The target was an ACT domain-containing protein.

Target sequence: MRTAVVRVNVDPAGSLTAAQLRAGMAALRTRADEAGAGVVDNDLESRPVGRREVELLIAGDDVDEAKAAAIELCAGAFRVRPVVGVVTFISRGTDDDAHGVLSAFGLVGEILREPGDDGYDIVYVTLREADLERVPESRIHTALEASLNCEVHIRTG

Starting minibinder sequence: SSEWRREFREIADDAMRRLGLPDTEDVRIAFVMVGGAIQRRLQREAENDEHIVEILRDNAEDILEEFIEAVLIFLAIRARHREEAAAAQ

All structures and binding outcomes described here were computed, and none was measured.

## Step 1: E66L/A70R

E66L/A70R gave a large predicted loss, and the starting sequence remained the working design. In binder helix 3, Glu66 had lain against target Ser138, Arg139 and Thr142 and hydrogen-bonded to the threonine, whereas Leu66 made no stable contact. The binder's small Ala70 had fitted against target Thr142 and Ala143, but Arg70 paired with target Glu145 instead, and the binder shifted. Either the missing polar contact or the added bulk may have been responsible.

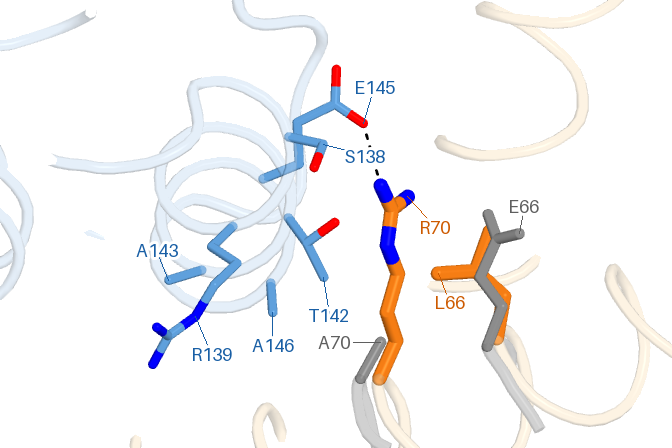
A70R and E66L near target Ser138, Arg139, Thr142, Ala143 and Glu145, with old side chains in gray, new ones in orange and target residues in blue. The close-ups each come from a single predicted structure, whose polar contacts are dashed; only those that persist from model to model count as bonds in the text.

## Step 2: Q39H/R80Y

Predicted binding was essentially unchanged by Q39H/R80Y, which was not kept. Binder residue 39 only grazed target Asp33, whether glutamine or histidine. In helix 3, binder Arg80 had formed a salt bridge with target Asp97, and the tyrosine found no lasting partner, suggesting that this bridge contributed little.

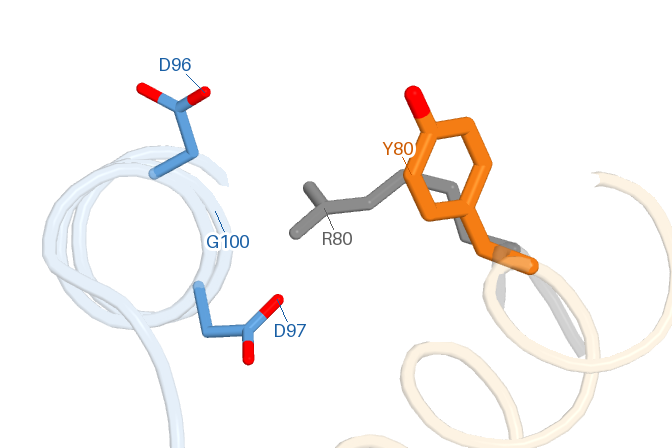
R80Y beside target Asp96, Asp97 and Gly100.

## Step 3: I29R/E69W/F74N

I29R/E69W/F74N had a roughly neutral predicted effect and was set aside. Binder Ile29 had made only glancing contacts, while Arg29 paired with target Glu55 but approached the like charge of target Arg7. Binder Trp69 lay against target Phe105 and Arg139, giving up the glutamate's salt bridge to the latter. Binder Asn74 exchanged the phenylalanine's packing on target Ala146 and Ser147 for a hydrogen bond to the Ala146 backbone. These trades may have offset one another.

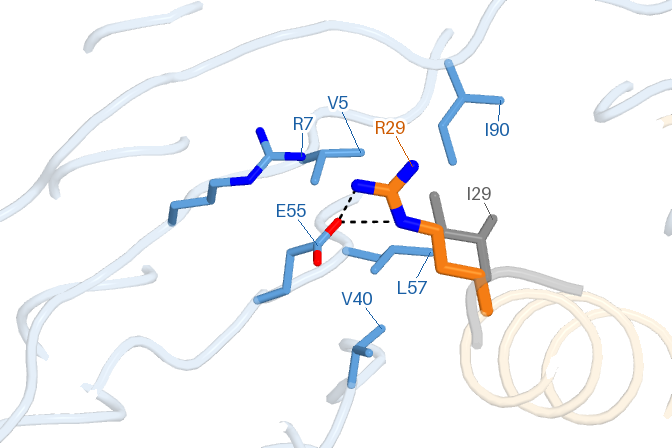
I29R among target Val5, Arg7, Glu55, Leu57 and Ile90.

## Step 4: E25K/R80H

E25K/R80H produced no clear predicted gain or loss, so the working design stood. Reversing the charge at binder position 25, in helix 2, moved its salt bridge from target Arg7 to target Glu55. Because these opposite charges sat together, either side chain probably met both attraction and repulsion. Binder His80 lost the bridge to target Asp97, which again appeared dispensable.

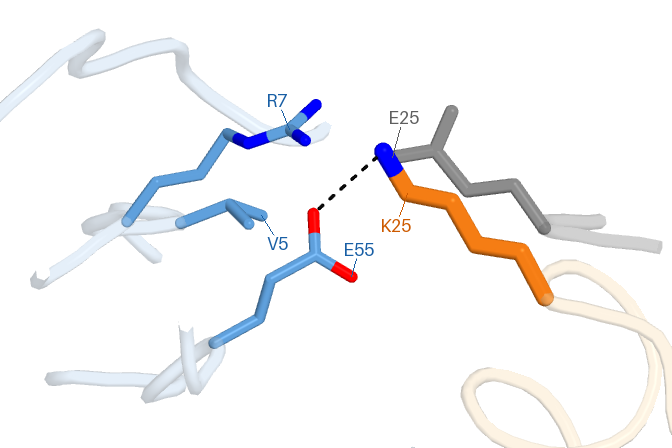
E25K with target Val5, Arg7 and Glu55.

## Step 5: R17E/R28A/M33R

With R17E/R28A/M33R, predicted binding stayed about the same, and the replacements were not retained. Binder residue 17 had no steady contact in either form. Binder Ala28 still touched target Val40 but lacked the arginine's salt bridge to target Glu55. Binder Met33 had rested on target Leu57, Ala146 and Asn149; the arginine left the leucine and added hydrogen bonds to Asn149 and the Ala146 backbone, possibly compensating for the lost contacts.

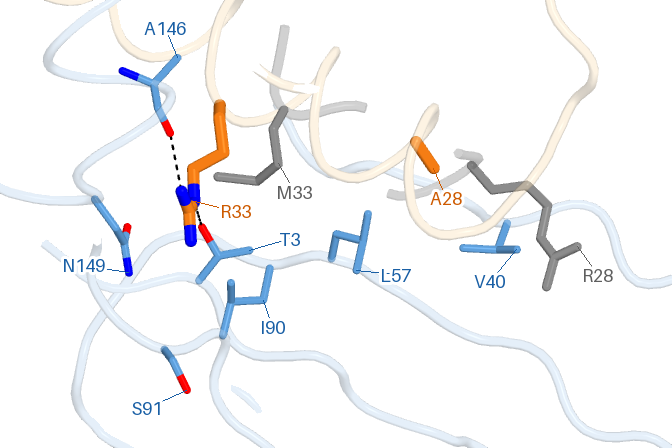
M33R and R28A near target Val40, Leu57, Ala146 and Asn149.

## Step 6: R28I/R40L/E66R

The R28I/R40L/E66R variant was predicted to bind more weakly and was dropped. Binder positions 28 and 40 lost their salt bridges to target Glu55 and Glu145, respectively. Binder Arg66 preserved the glutamate's packing and its hydrogen bond to target Thr142, but placed a positive charge beside target Arg139. Since the bridge from position 28 had seemed expendable in step 5, this charge reversal was a plausible cause, although it was not tested alone.

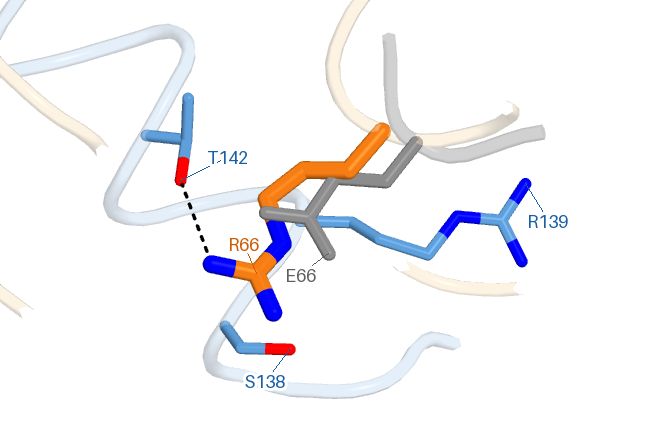
E66R against target Ser138, Arg139 and Thr142.

## Step 7: A37V/E47R/V53A

A37V/E47R/V53A gave a predicted gain and became the working design. In binder helix 2, Ala37 had touched only target Thr142, whereas Val37 also reached target Glu145 and Ala146. Its two extra methyl groups plausibly filled space against the target helix. Binder residues 47, in a loop, and 53, in helix 3, had no stable target contacts before or after, but indirect contributions could not be excluded. The gain came despite loss of the bridge between binder Arg40 and target Glu145.

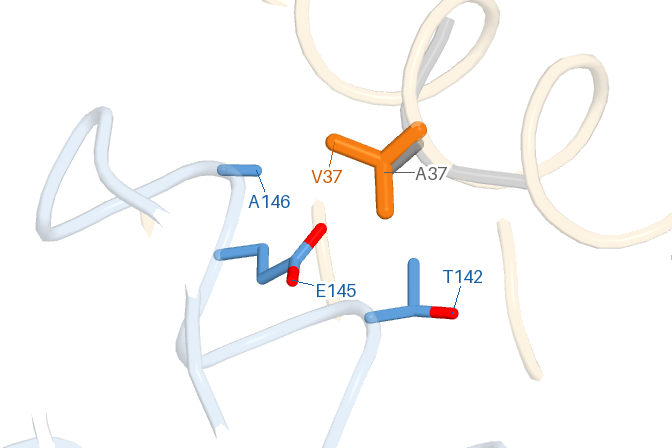
A37V against target Thr142, Glu145 and Ala146.

## Step 8: V37A/R41I

The predicted effect of V37A/R41I was strongly negative, and the pair was discarded. It removed both the binder's newly acquired valine and Arg41, one helical turn away, which hydrogen-bonded to target Thr142 in the working design. Isoleucine has no side-chain donor for such a bond. The variant could not be placed reliably on the target, so no new contacts could be interpreted.

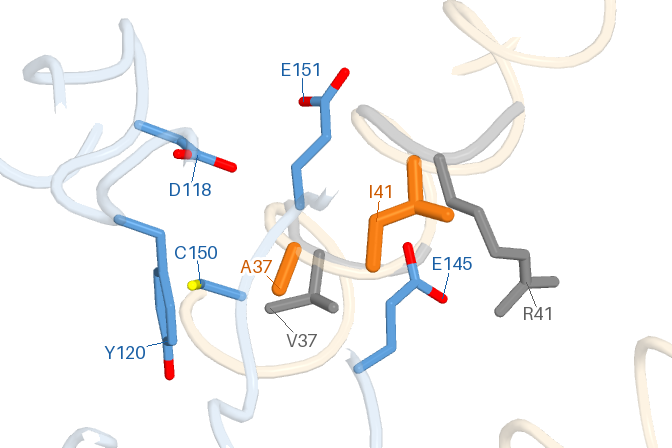
V37A and R41I, with the old binder laid onto the new pose, near target Asp118, Tyr120, Glu145, Cys150 and Glu151.

## Step 9: R5N/D13S/R41S

R5N/D13S/R41S sharply reduced predicted binding and was not carried forward. In binder helix 1, Arg5 had formed a salt bridge with target Asp33, and Asp13 had sat near the like charge of target Asp41. Serine at binder position 41 was probably too short to reproduce the arginine's bond to target Thr142. The modelled placement was again uncertain, leaving the three effects unresolved.

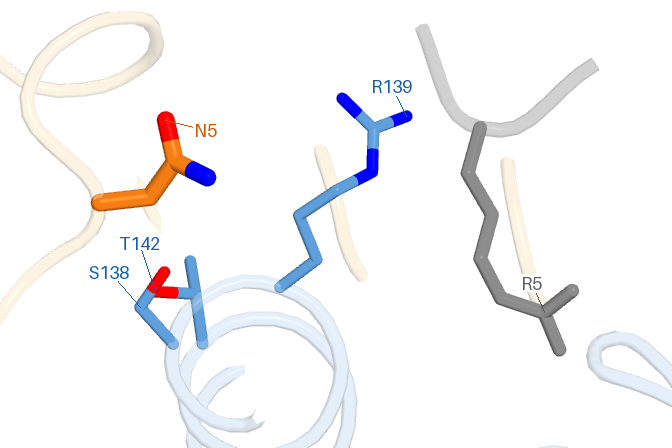
R5N, with the old binder superimposed on the new pose, near target Ser138, Arg139 and Thr142.

## Step 10: I29V/R41F/I73L

A large predicted loss followed I29V/R41F/I73L, leaving the working design as it was. Binder Ile29 had contacted target Val5 and Ile90, and binder Ile73 had covered the hydrophobic patch of target Val101, Ala104 and Phe105. No dependable binding geometry emerged for the variant. Both isoleucine replacements were conservative, so the recurring removal of binder Arg41 was the simplest explanation, though changes in hydrophobic shape could also have mattered.

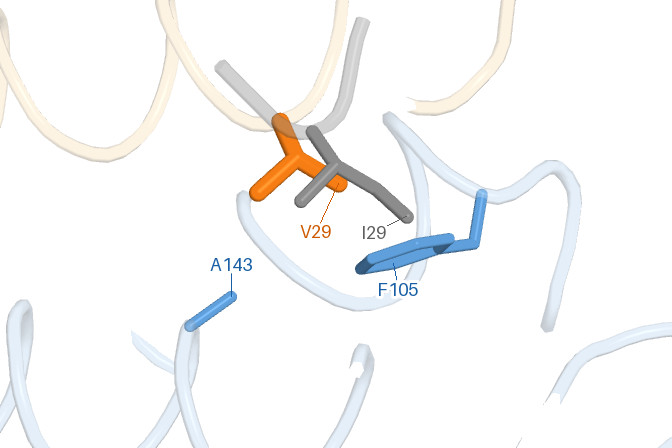
I29V, with the old binder overlaid on the new pose, near target Phe105 and Ala143.

## Step 11: M33L/R41K

Predicted binding was reduced by M33L/R41K, and neither replacement was kept. Binder Leu33 retained the methionine's contacts with target Leu57 and Ile90 but not Asn149. Binder Lys41 hydrogen-bonded to target Ser138 and His141 as well as Thr142, so a shortage of such bonds did not explain the result. The milder loss than in steps 8 to 10 suggested that a long, positive side chain preserved at least part of the arginine's role.

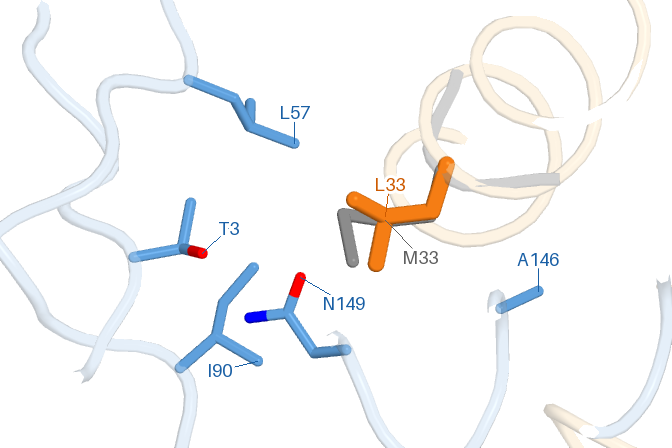
M33L among target Thr3, Leu57, Ile90, Ala146 and Asn149.

## Step 12: D14E/L64V/A76P

The D14E/L64V/A76P variant was predicted to bind more tightly and became the working design. None of these binder positions, 14 in helix 1 and 64 and 76 in helix 3, steadily touched the target before or after, and the contacts did not account for the gain. Proline often bends a helix and might have adjusted helix 3, but this remained conjecture.

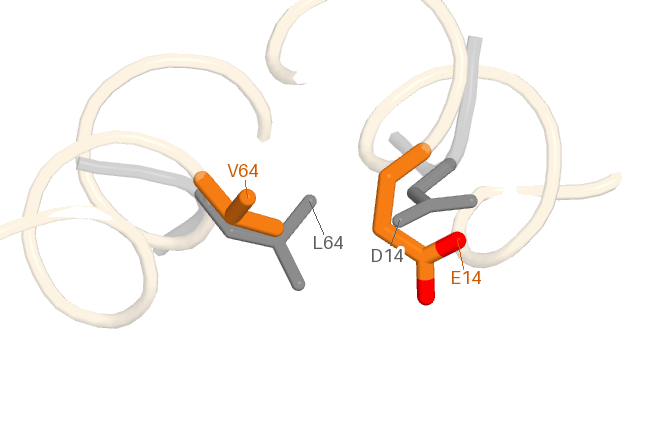
D14E and L64V, with no target residue close enough to be drawn.

## Step 13: F8L/R82K

F8L/R82K had a positive predicted effect and was added to the working design. Neither binder residue 8, in helix 1, nor 82, in helix 3, made a lasting target contact in either form. Elsewhere, binder Arg28 gained packing against target Asp41, and binder Ile29 recovered a contact with target Ile90 that had lapsed in step 12. A small rearrangement within the binder may therefore have improved the fit of helix 2.

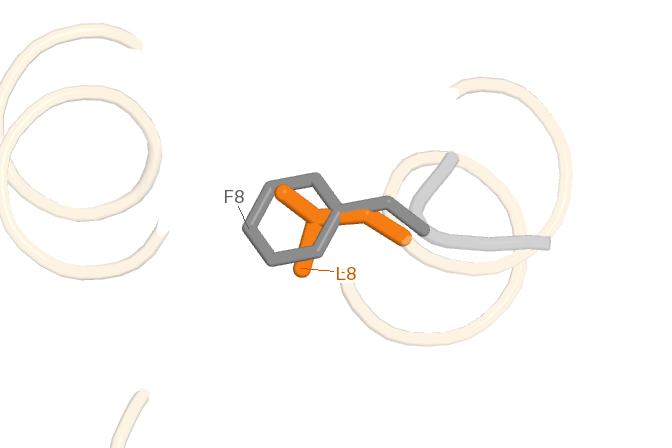
F8L, with no target residue near enough to appear.

## Step 14: R5K/E25Q/H81F

R5K/E25Q/H81F led to a predicted loss and was rejected. Binder Lys5 kept the salt bridge to target Asp33 without the arginine's packing. Binder Gln25 hydrogen-bonded to target Glu55 but lost the bridge to target Arg7. Binder His81 had hydrogen-bonded to target Asp97, whereas the phenylalanine lay against target Phe89, Ile90 and Ser91. This new packing apparently did not make up for the interactions removed.

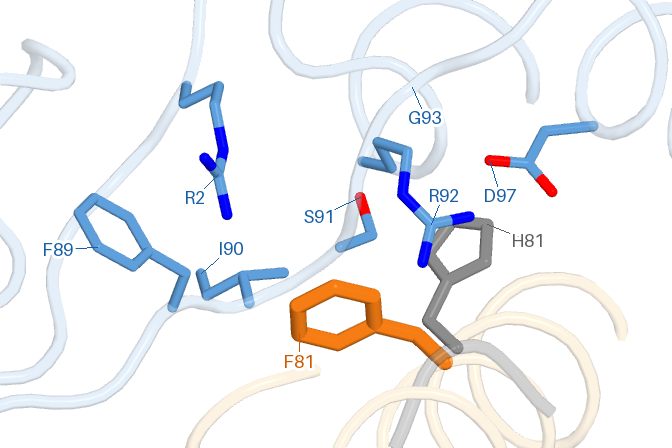
H81F near target Phe89, Ile90, Ser91 and Asp97.

## Step 15: E25N/D62W

E25N/D62W left predicted binding about the same and was not adopted. Binder Asn25, like the glutamine before it, traded the bridge to target Arg7 for a hydrogen bond to target Glu55. Binder Trp62 maintained the aspartate's backbone hydrogen bond to target Arg139 and added packing on that residue and target Pro136. Unless the tryptophan masked a cost, position 25 tolerated an amide, pointing to binder position 5 or 81 as the source of the previous loss.

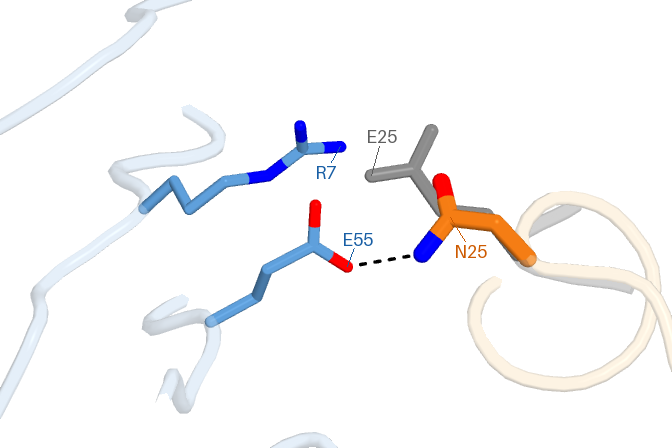
E25N beside target Arg7 and Glu55.

## Step 16: V32M/H81D

The V32M/H81D variant was predicted to bind much more weakly and was discarded. Binder Val32 had fitted against target Gly38, Val40 and Leu57; the longer methionine touched target Val39 instead of Val40, and binder Arg28 lost its packing and hydrogen bond with target Asp41. At binder position 81, aspartate replaced the hydrogen bond to target Asp97 with a close approach of two negative charges. Both crowding and repulsion may have contributed.

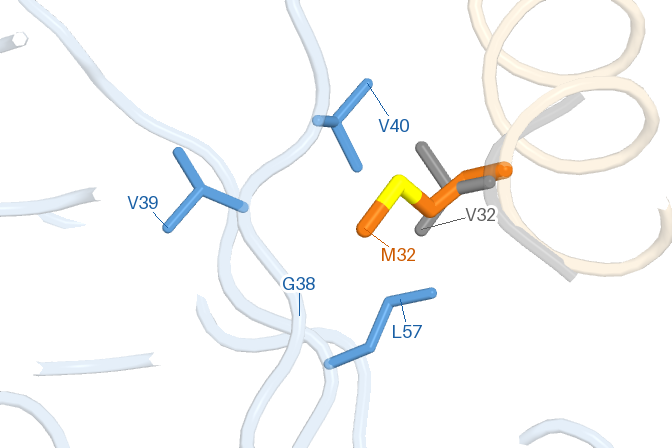
V32M against target Gly38, Val39, Val40 and Leu57.

## Final design and predicted preferences

The best design was that of step 13, which carried F8L/D14E/A37V/E47R/V53A/L64V/A76P/R82K and showed a large predicted gain over the start, with a confidently modelled interface.

Final sequence: SSEWRRELREIADEAMRRLGLPDTEDVRIAFVMVGGVIQRRLQREARNDEHIAEILRDNAEDIVEEFIEAVLIFLPIRARHKEEAAAAQ

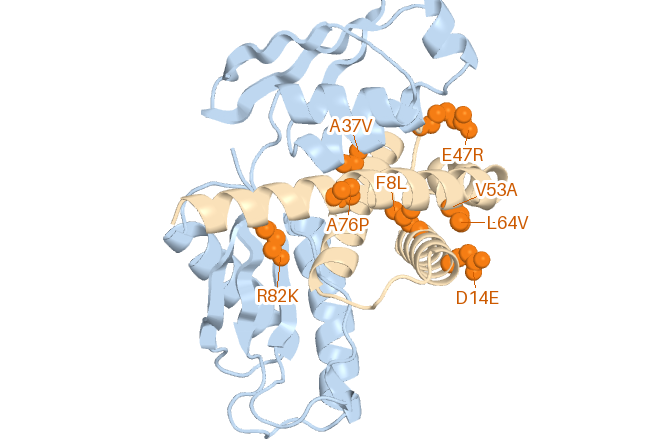
The whole final complex, with the target in pale blue, the binder in pale orange and side chains that differ from the start as orange spheres.

The predictions favored a close fit to the target helix spanning Ser138 to Ala146. On the binder, this meant a compact hydrophobic valine at 37, arginine at 41 and glutamate at 66 hydrogen-bonding to target Thr142, and a small alanine at 70. Binder Glu65 and Glu69 complemented target Arg139. Hydrophobic binder residues covered two other patches: Ile29, Val32 and Met33 met target Val5, Val40, Leu57 and Ile90, while Ile73 met target Val101, Ala104 and Phe105. Binder Arg5 and His81 were the preferred partners for target Asp33 and Asp97, respectively.

Binder positions 25 and 80 appeared tolerant, and some gains arose entirely from replacements outside the interface. Because replacements always came in groups, each positional preference remained an inference. The predictions disfavored designs that replaced binder Arg41 or Glu66, enlarged binder residue 32 or 70, or set an acidic side chain against target Asp97.